The target is a gammaproteobacterial protein containing an antitoxin Xre-like helix-turn-helix domain. The site spans its N-terminal helix, the loop and helix that follow, and a helical face from the middle of the chain.

Target sequence: MSANFEQLLQPHSTEPGSLLPVIFNIFSLWRLTGQQQMTLLGLSNEKTLYNWKNQPEKAKLTRDCLERASYILGIHRALQILFPDEAQSDQWVHVVNDNPLFDGSAPVDKMLGGLVVDLAVVREHLDSQLS

The starting design is a 70-residue minibinder with four helices: MRRWAWMAKQIIEALVRVYGEEMREYLRELRDDEEALYELVRRFVEAQLPGSLEEEDLRWIVREMREELR

A model of the two together, with the target as the first chain:
């Protein structure tokens, strides 16, 4: 057993972009366009998105982007629990939803509002249904 | 369809990307030590995406990782 790996398990700074492939796979499952992906992550530069997809280990996430990514994973997690059928789980963001939170639109339209709070309220909504 | 299979694959690849191919062998060594594997994965995910997943999610991911590792 390598001693180096044991020491790496200690609390310390990590490579903040290393799990971006998880986020990008969620975006693929949700069939989002590149512009939609940028909006959800709070990115304004297509080259940044391209670079992060090609070299996620080199990505430096702002606190804002990290919070967005964490909410995105949390939304996906909640959907996986609520909907055992993967197709239904992945389609949820696109299905028009009667809850007033979504104002007669699909949940993805709320998420694309551009603010961290737009993601946070969707995650909170879904989490409330887990109980 | 397994709930966490694709995510388990992505986490393995992320660990290998950060720590090198030696990490893949290390994960195989930990395969039968579920608690050690859980603690490794928990620390890695918490450092990258804090608050995104709960313990039960991570336990499901670890089970899928064990299948992926052989």
């Amino acid at each position: 057993m390598s001693a180096n790996f044991e020491q790496l398990l200690q609390p310390h700074s990590t490579e903040p972009g290393s799990l971006l492939p998880v986020i990008f796979n969620i975006f693929s499952l949700w069939r989002l366009t590149g512009q939609q992906q940028m909006t959800l992550l709070g990115l304004s530069n297509e080259k940044t998105l391209y670079n992060w997809k090609n070299q996620p280990e080199k990505a430096k996430l702002t606190r804002d982007c990290l919070e967005r990514a964490s909410y995105i994973l949390g939304i996906h997690r909640a959907l996986q629990i609520l909907f055992p059928d993967e197709a239904q789980s992945d389609q949820w963001v696109h299905v028009v939803n009667d809850n007033p939170l979504f104002d007669g639109s699909a949940p993805v339209d709320k998420m694309l509002g551009g603010l961290v709070v737009d993601l946070a309220v969707v995650r909170e909504h879904l989490d409330s249904q887990l109980s | 369809m397994r709930r966490w299979a694709w995510m388990a694959k992505q986490i393995i690849e992320a660990l290998v990307r950060v720590y090198g191919e030696e990490m893949r062998e290390y994960l195989r060594e930990l395969r039968d030590d579920e608690e050690a594997l859980y603690e490794l994965v928990r620390r890695f995910v918490e450092a990258q995406l804090p608050g995104s997943l709960e313990e039960e999610d991570l336990r499901w991911i670890v089970r899928e990782m064990r299948e992926e590792l052989r």

At the outset, binder helix 1 lays Trp6 and Met7 against the surface around target Val22. Binder Phe44, Val45, Gln48 and Leu49 gather around target Leu19, while the loop after helix 3 and the start of helix 4 cover target Leu73 and Arg77. All structures and outcomes described here are computed predictions, and none has been tested by experiment. Each mutant is compared with the parent, meaning the best design up to that point.

## Ala14→Ile + Gly51→Leu

The Ala14→Ile + Gly51→Leu change is predicted to hurt binding badly. In the parent, Ala14 rests on target Ser18 and the Gly51 backbone hydrogen-bonds to target Arg123. The mutant has no reliable docked position. Isoleucine may crowd a close approach, or leucine may distort a loop that needs glycine's flexibility, but the effects cannot be separated. Neither mutation is kept.

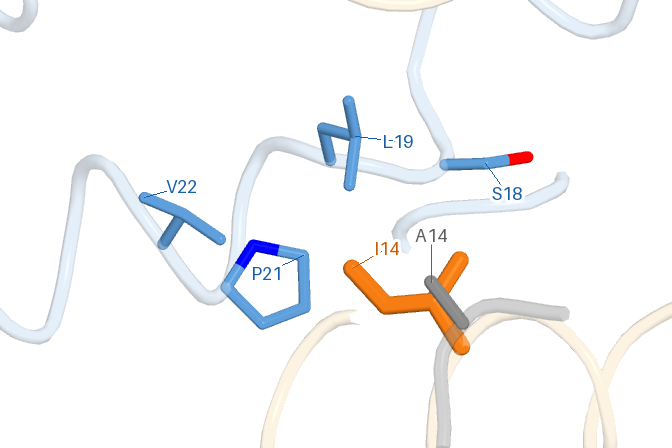
Ala14→Ile overlaid on the parent's pose, with the old side chain gray, the new one orange, and target Ser18, Leu19, Pro21 and Val22 blue. In every panel, a dashed line is a polar contact in that particular model; only those that persist from model to model count as bonds in the text.

## Arg3→Glu + Leu53→Ala

In the Arg3→Glu + Leu53→Ala mutant, predicted recognition of the target is far poorer, and the parent stays. Binder Arg3 had touched and hydrogen-bonded to target Gln80, and binder Leu53 had covered target Leu73 and Arg77. The mutant cannot be placed with confidence. Repulsion from target Glu86 and loss of hydrophobic cover are both plausible causes.

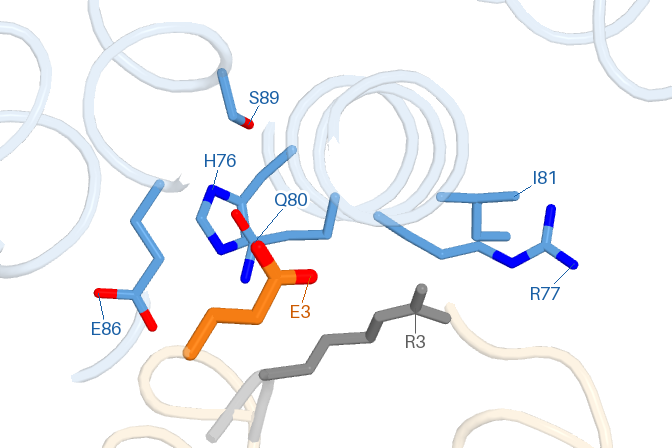
Arg3→Glu overlaid on the parent's pose, near target Gln80, Ile81 and Glu86.

## Arg3→Ser

Given Arg3→Ser, modelled binding drops. Serine makes no lasting contact, so both the packing and the backbone hydrogen bond to target Gln80 disappear. The long arginine side chain probably holds this end of the binder in place. Other contacts shift too, with binder Leu49 reaching target Ser70 and Leu73 and binder Gln48 leaving target Pro16. Arg3 is retained.

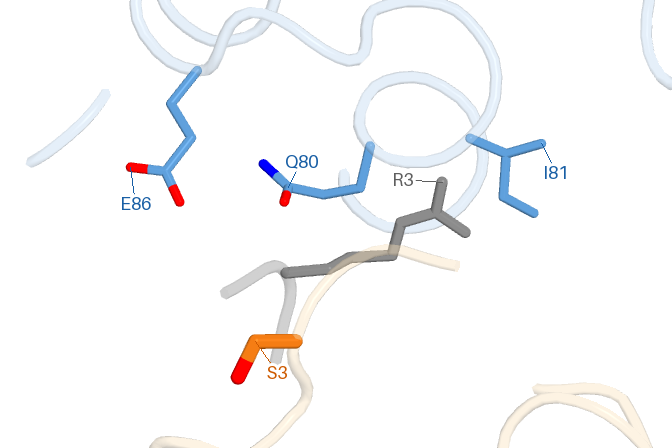
Arg3→Ser beside target Gln80, Ile81 and Glu86.

## Leu40→His

The Leu40→His mutant shows greatly reduced predicted binding and is discarded. Leu40, in binder helix 3, only grazes target Leu9, yet with histidine no credible complex emerges. So faint a contact does not explain the loss; leucine may also support the binder's own helix packing.

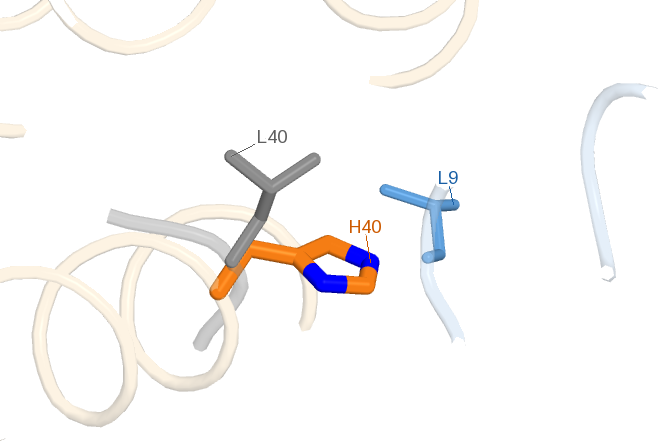
Leu40→His beside target Leu9.

## Tyr26→Ile

The Tyr26→Ile change is predicted to help binding. This position in binder helix 2 exchanges an aromatic contact with target Phe5 for an aliphatic one with target Leu8. Farther away, binder Leu49 now meets target Ser70, and the binder's Pro50 backbone hydrogen-bonds to it, while binder Met1 leaves target Glu86. The smaller side chain may let the whole binder seat better. This mutant becomes the parent.

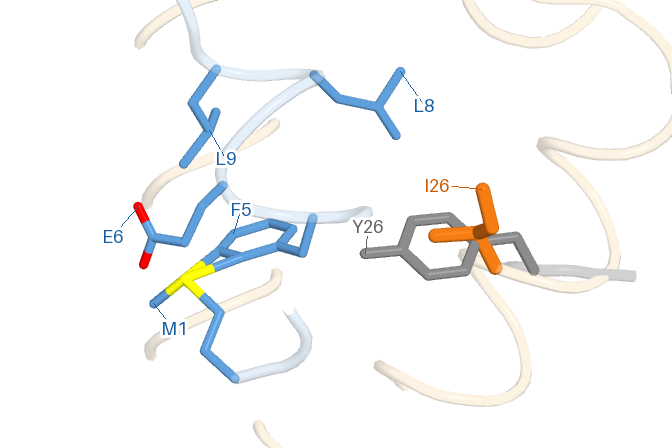
Tyr26→Ile with target Phe5, Leu8 and Leu9.

## Arg17→Pro

In the Arg17→Pro mutant, computed recognition of the target is much poorer. The hydrogen bond from binder Arg17 to the backbone of target Ser18 goes, with nothing steady replacing it at that position. Binder Trp6 also loses target Ile26, Leu29 and His76. Proline lacks the backbone NH a helix needs, so distortion of helix 1 could explain this distant damage. Arg17 stays.

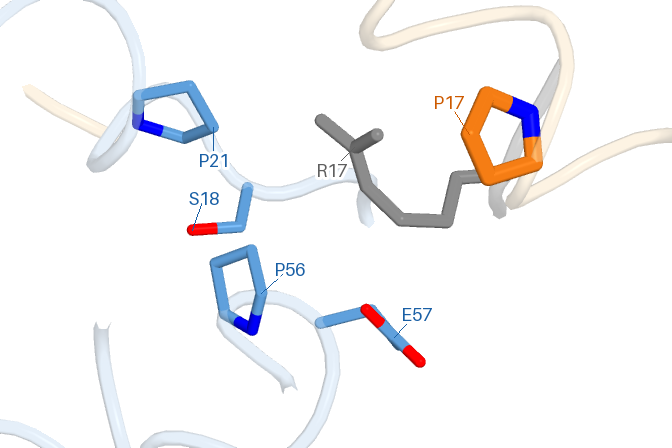
Arg17→Pro near target Ser18, Pro21, Pro56 and Glu57.

## Leu40→Met

With Leu40→Met, predicted binding falls sharply. In this parent, Leu40 lies against target Phe5 and Leu9, and methionine reaches the same residues. The only contact lost is between binder Arg43 and target Leu9, which hardly accounts for the size of the effect. Hydrophobicity alone seems insufficient here, and leucine is kept.

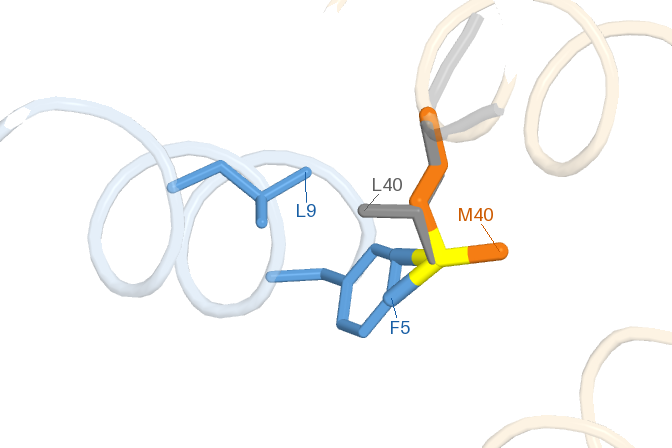
Leu40→Met with target Phe5 and Leu9.

## Glu56→Asp

The Glu56→Asp mutant shows essentially unchanged binding in the model. Glu56, in binder helix 4, forms a salt bridge with target Arg77 that the shorter aspartate does not maintain. That bridge appears dispensable, perhaps because binder Asp57 also pairs with the same arginine. The mutation is not carried forward.

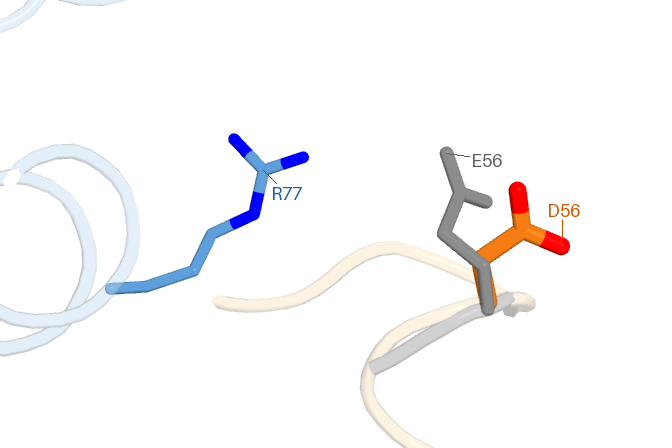
Glu56→Asp beside target Arg77.

## Ile11→Phe

The Ile11→Phe change is expected to hurt binding. Ile11, in binder helix 1, only brushes target Leu19, whereas phenylalanine presses against target Leu19 and Val22. Binder Ala14 also gains target Leu19, but binder Leu49 loses target Ser70. The ring may act as a wedge, adding local contact at the expense of overall fit. Ile11 remains.

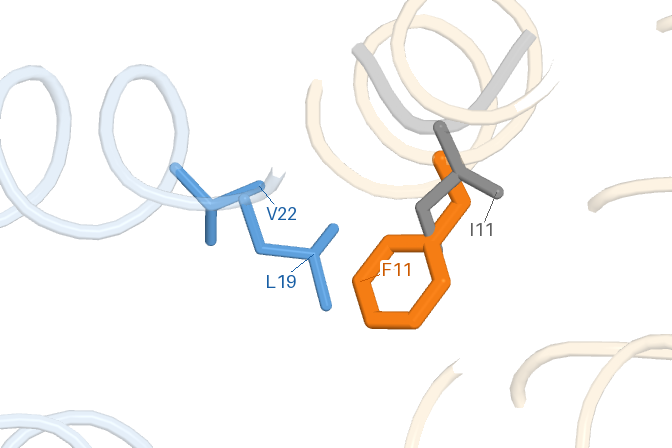
Ile11→Phe with target Leu19 and Val22.

## Leu49→Glu

In the Leu49→Glu mutant, predicted recognition is far poorer. Leu49 extends from the binder loop onto target Leu19, Ala69 and Ser70, and with glutamate there is no dependable binding mode. Burying a carboxylate on this largely nonpolar patch probably strips away its water without supplying a compensating charge. The parent is unchanged.

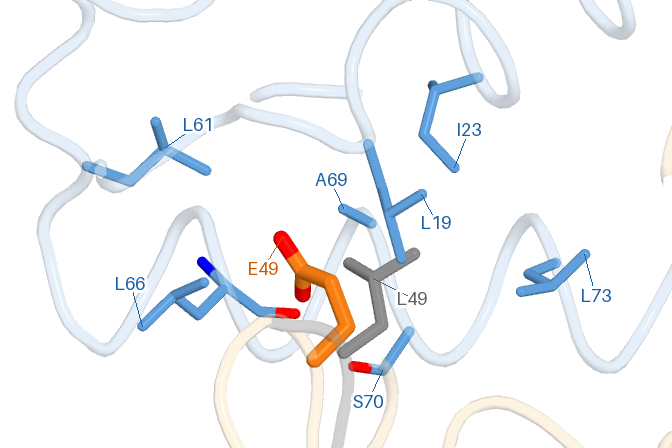
Leu49→Glu overlaid on the parent's pose, among target Leu19, Ala69, Ser70 and Leu73.

## Ala47→Glu + Glu56→Arg

Given Ala47→Glu + Glu56→Arg, computed binding rises. Ala47, in binder helix 3, had no stable contact, and glutamate just reaches Pro11 and Thr14 in the target loop. Binder Arg56 replaces the salt bridge to target Arg77 with a nearby like charge, normally a penalty. These contacts do not explain the gain, and neither mutation can be credited alone. Both pass into the new parent.

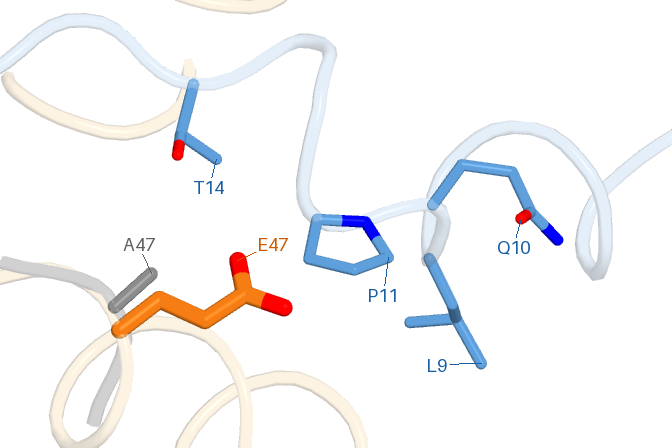
Ala47→Glu near target Pro11 and Thr14.

## Gln48→Tyr

The Gln48→Tyr mutant shows much weaker predicted binding and is set aside. Gln48, at the end of binder helix 3, hydrogen-bonds to the backbone of target Glu15 and Ser18 and touches target Leu19. Tyrosine spreads over target Ser13, Glu15, Pro16, Ser18 and Leu19 without those bonds. A bulky ring seems to suit this stretch of backbone less well than a slim amide.

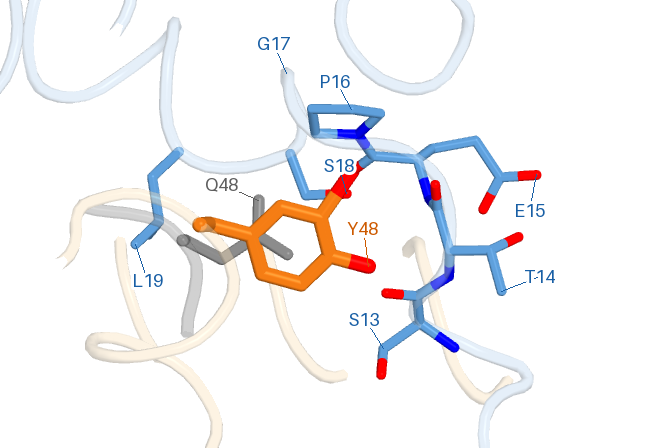
Gln48→Tyr alongside target Ser13 through Leu19.

## Gln10→Leu

The Gln10→Leu change helps binding in the model. Gln10, in binder helix 1, touches target Pro21 and Val22 and hydrogen-bonds to the latter's backbone. Leucine gives up that bond, keeps the packing and extends it to target Asn25. Matching a mostly hydrophobic patch is apparently worth more than the polar interaction. Leu10 joins the parent.

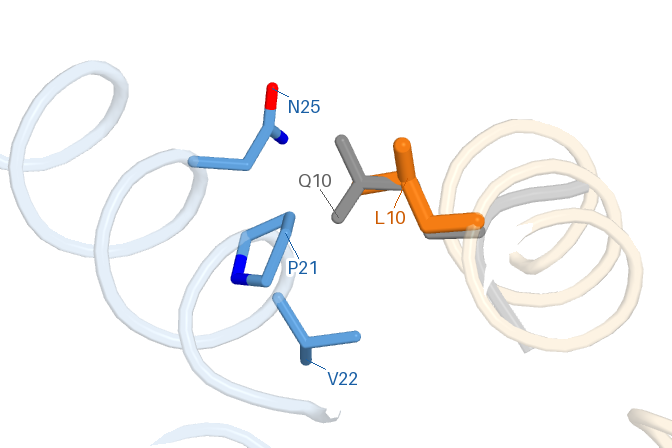
Gln10→Leu with target Pro21, Val22 and Asn25.

## Leu53→Tyr

In the Leu53→Tyr mutant, modelled recognition is far poorer. Leu53, in the binder loop, sits on target Leu73 and Arg77, but tyrosine loses the former and only skims the latter. Binder Leu40 and Leu49 also pull away from target Leu9 and Ser70, respectively. The ring probably cannot fit the space that leucine fills, and Leu53 is retained.

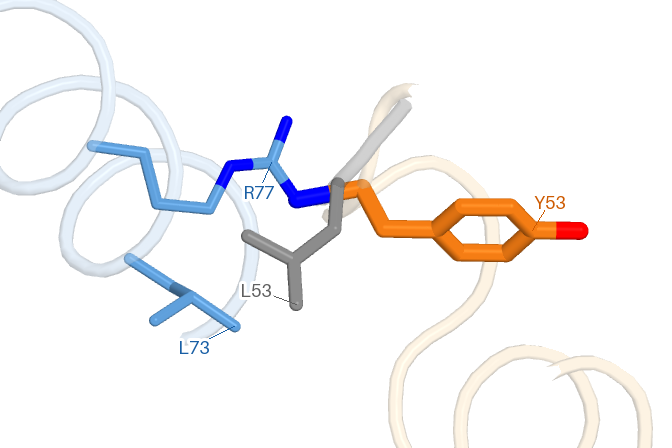
Leu53→Tyr beside target Leu73 and Arg77.

## Gln48→Val + Ser52→Thr

With Gln48→Val + Ser52→Thr, expected binding drops. Binder Val48 touches target Thr14, Pro16, Ser18 and Leu19, but its side chain cannot hydrogen-bond to the backbone as glutamine did. Binder Thr52 keeps serine's contacts with target Ser70 and Leu73. Binder Trp4, Ala14 and Ile26 all lose packing, suggesting a broader shift that either mutation could cause. Neither is kept.

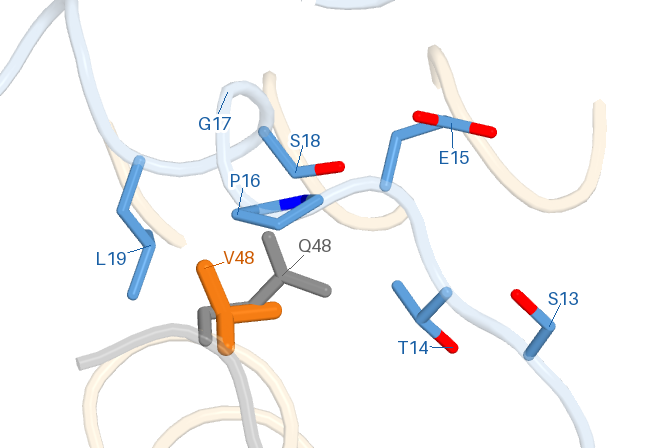
Gln48→Val near target Thr14, Pro16, Ser18 and Leu19.

## Leu40→Tyr + Arg56→Trp

The Leu40→Tyr + Arg56→Trp mutant shows reduced predicted binding. Binder position 40 moves from target Leu9 to Leu8, whose backbone loses its hydrogen bond with binder Tyr19. Binder Trp56 preserves a contact with target Ile81 and removes the like charge near target Arg77. The earlier Leu40 mutants make tyrosine the likelier cause, though this pair does not isolate it. The parent stands.

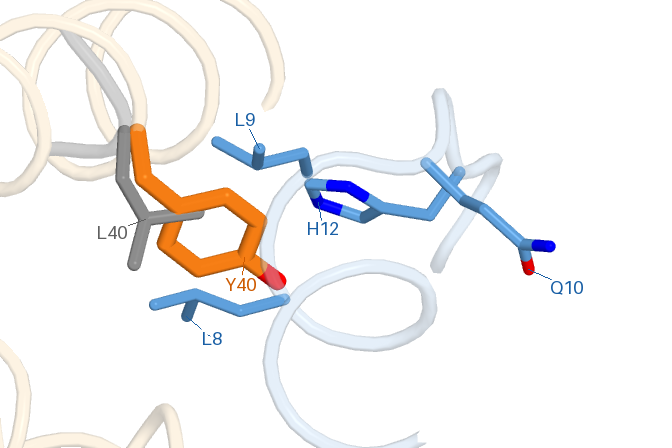
Leu40→Tyr with target Leu8, Leu9, Gln10 and His12.

## Gln48→Asn

The Gln48→Asn change is predicted to be about neutral for binding. Asparagine stays against target Pro16 and Leu19 and adds target Glu15, but lacks the hydrogen bond to target Ser18. That particular bond therefore seems unnecessary. Set beside the tyrosine and valine mutants, this points to a preference for a modestly sized polar amide. Gln48 remains in the parent.

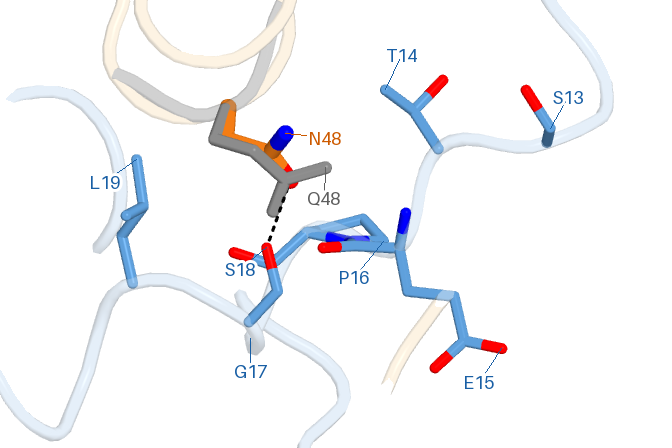
Gln48→Asn near target Glu15, Pro16, Ser18 and Leu19.

## Tyr19→Gln + Ala36→Thr

In the Tyr19→Gln + Ala36→Thr mutant, predicted recognition is essentially intact. Binder Tyr19 lies against target Leu8 and His12 and hydrogen-bonds to the former's backbone, whereas glutamine scarcely reaches target Leu8. Binder Thr36 touches target Phe5 as alanine did, now joined by binder Glu39, while binder Leu40 leaves target Leu9. Gains and losses may cancel, or these contacts may matter little. Neither mutation is adopted.

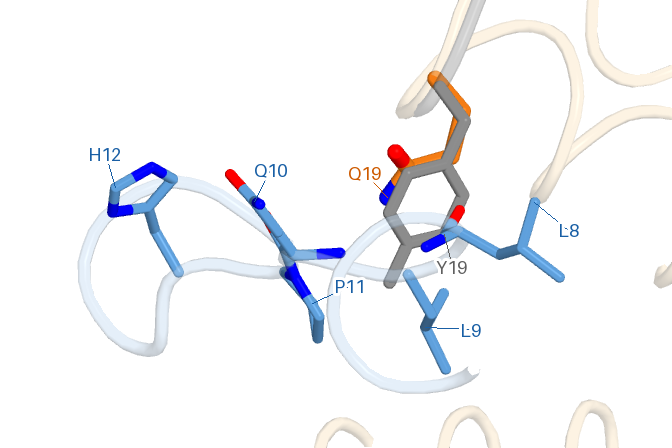
Tyr19→Gln alongside target Leu8 through His12.

## The resulting design

The best design carries Gln10→Leu + Tyr26→Ile + Ala47→Glu + Glu56→Arg. It is predicted to bind far better than the starting design, and its interface is modelled with confidence.

Final sequence: MRRWAWMAKLIIEALVRVYGEEMREILRELRDDEEALYELVRRFVEEQLPGSLEERDLRWIVREMREELR

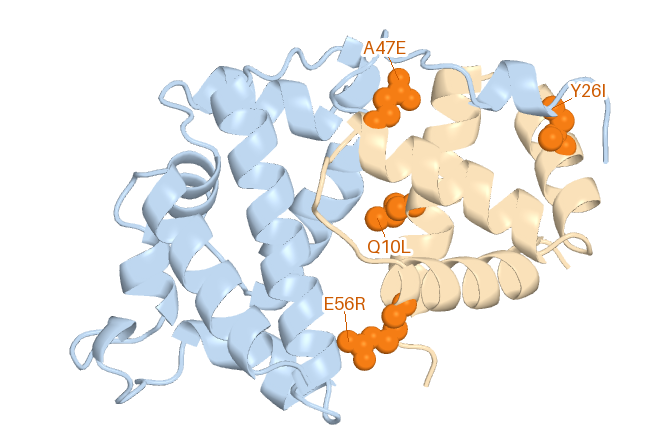
The final complex, with the target pale blue, the binder pale orange and the side chains that differ from the start as orange spheres.

## What this target wants from a binder

The predictions favor medium-sized aliphatic side chains on the target's hydrophobic patches: binder Leu10 on target Pro21 and Val22, binder Ile26 on target Leu8, binder Leu49 on target Leu19 and Ala69, and binder Leu53 on target Leu73 and Arg77. Binder position 40 also favors leucine, even over methionine. Binder Trp6, Met7, Phe44 and Asp57 contact the target in both the starting and final models, though their importance is untested.

Among polar positions, the models favor binder Arg3 against target Gln80 and an amide, glutamine or asparagine, at binder position 48 near target Pro16. Binder Glu47 and Arg56 are favored as a pair, and position 56 need not form a salt bridge.

The predictions argue against aromatic rings at binder positions 11, 48 and 53, a negative charge at 49, proline at 17, and enlarging Ala14 and Gly51 together. Touching more of this target does not by itself improve predicted binding; the favored side chains appear to be those that match the local space and polarity.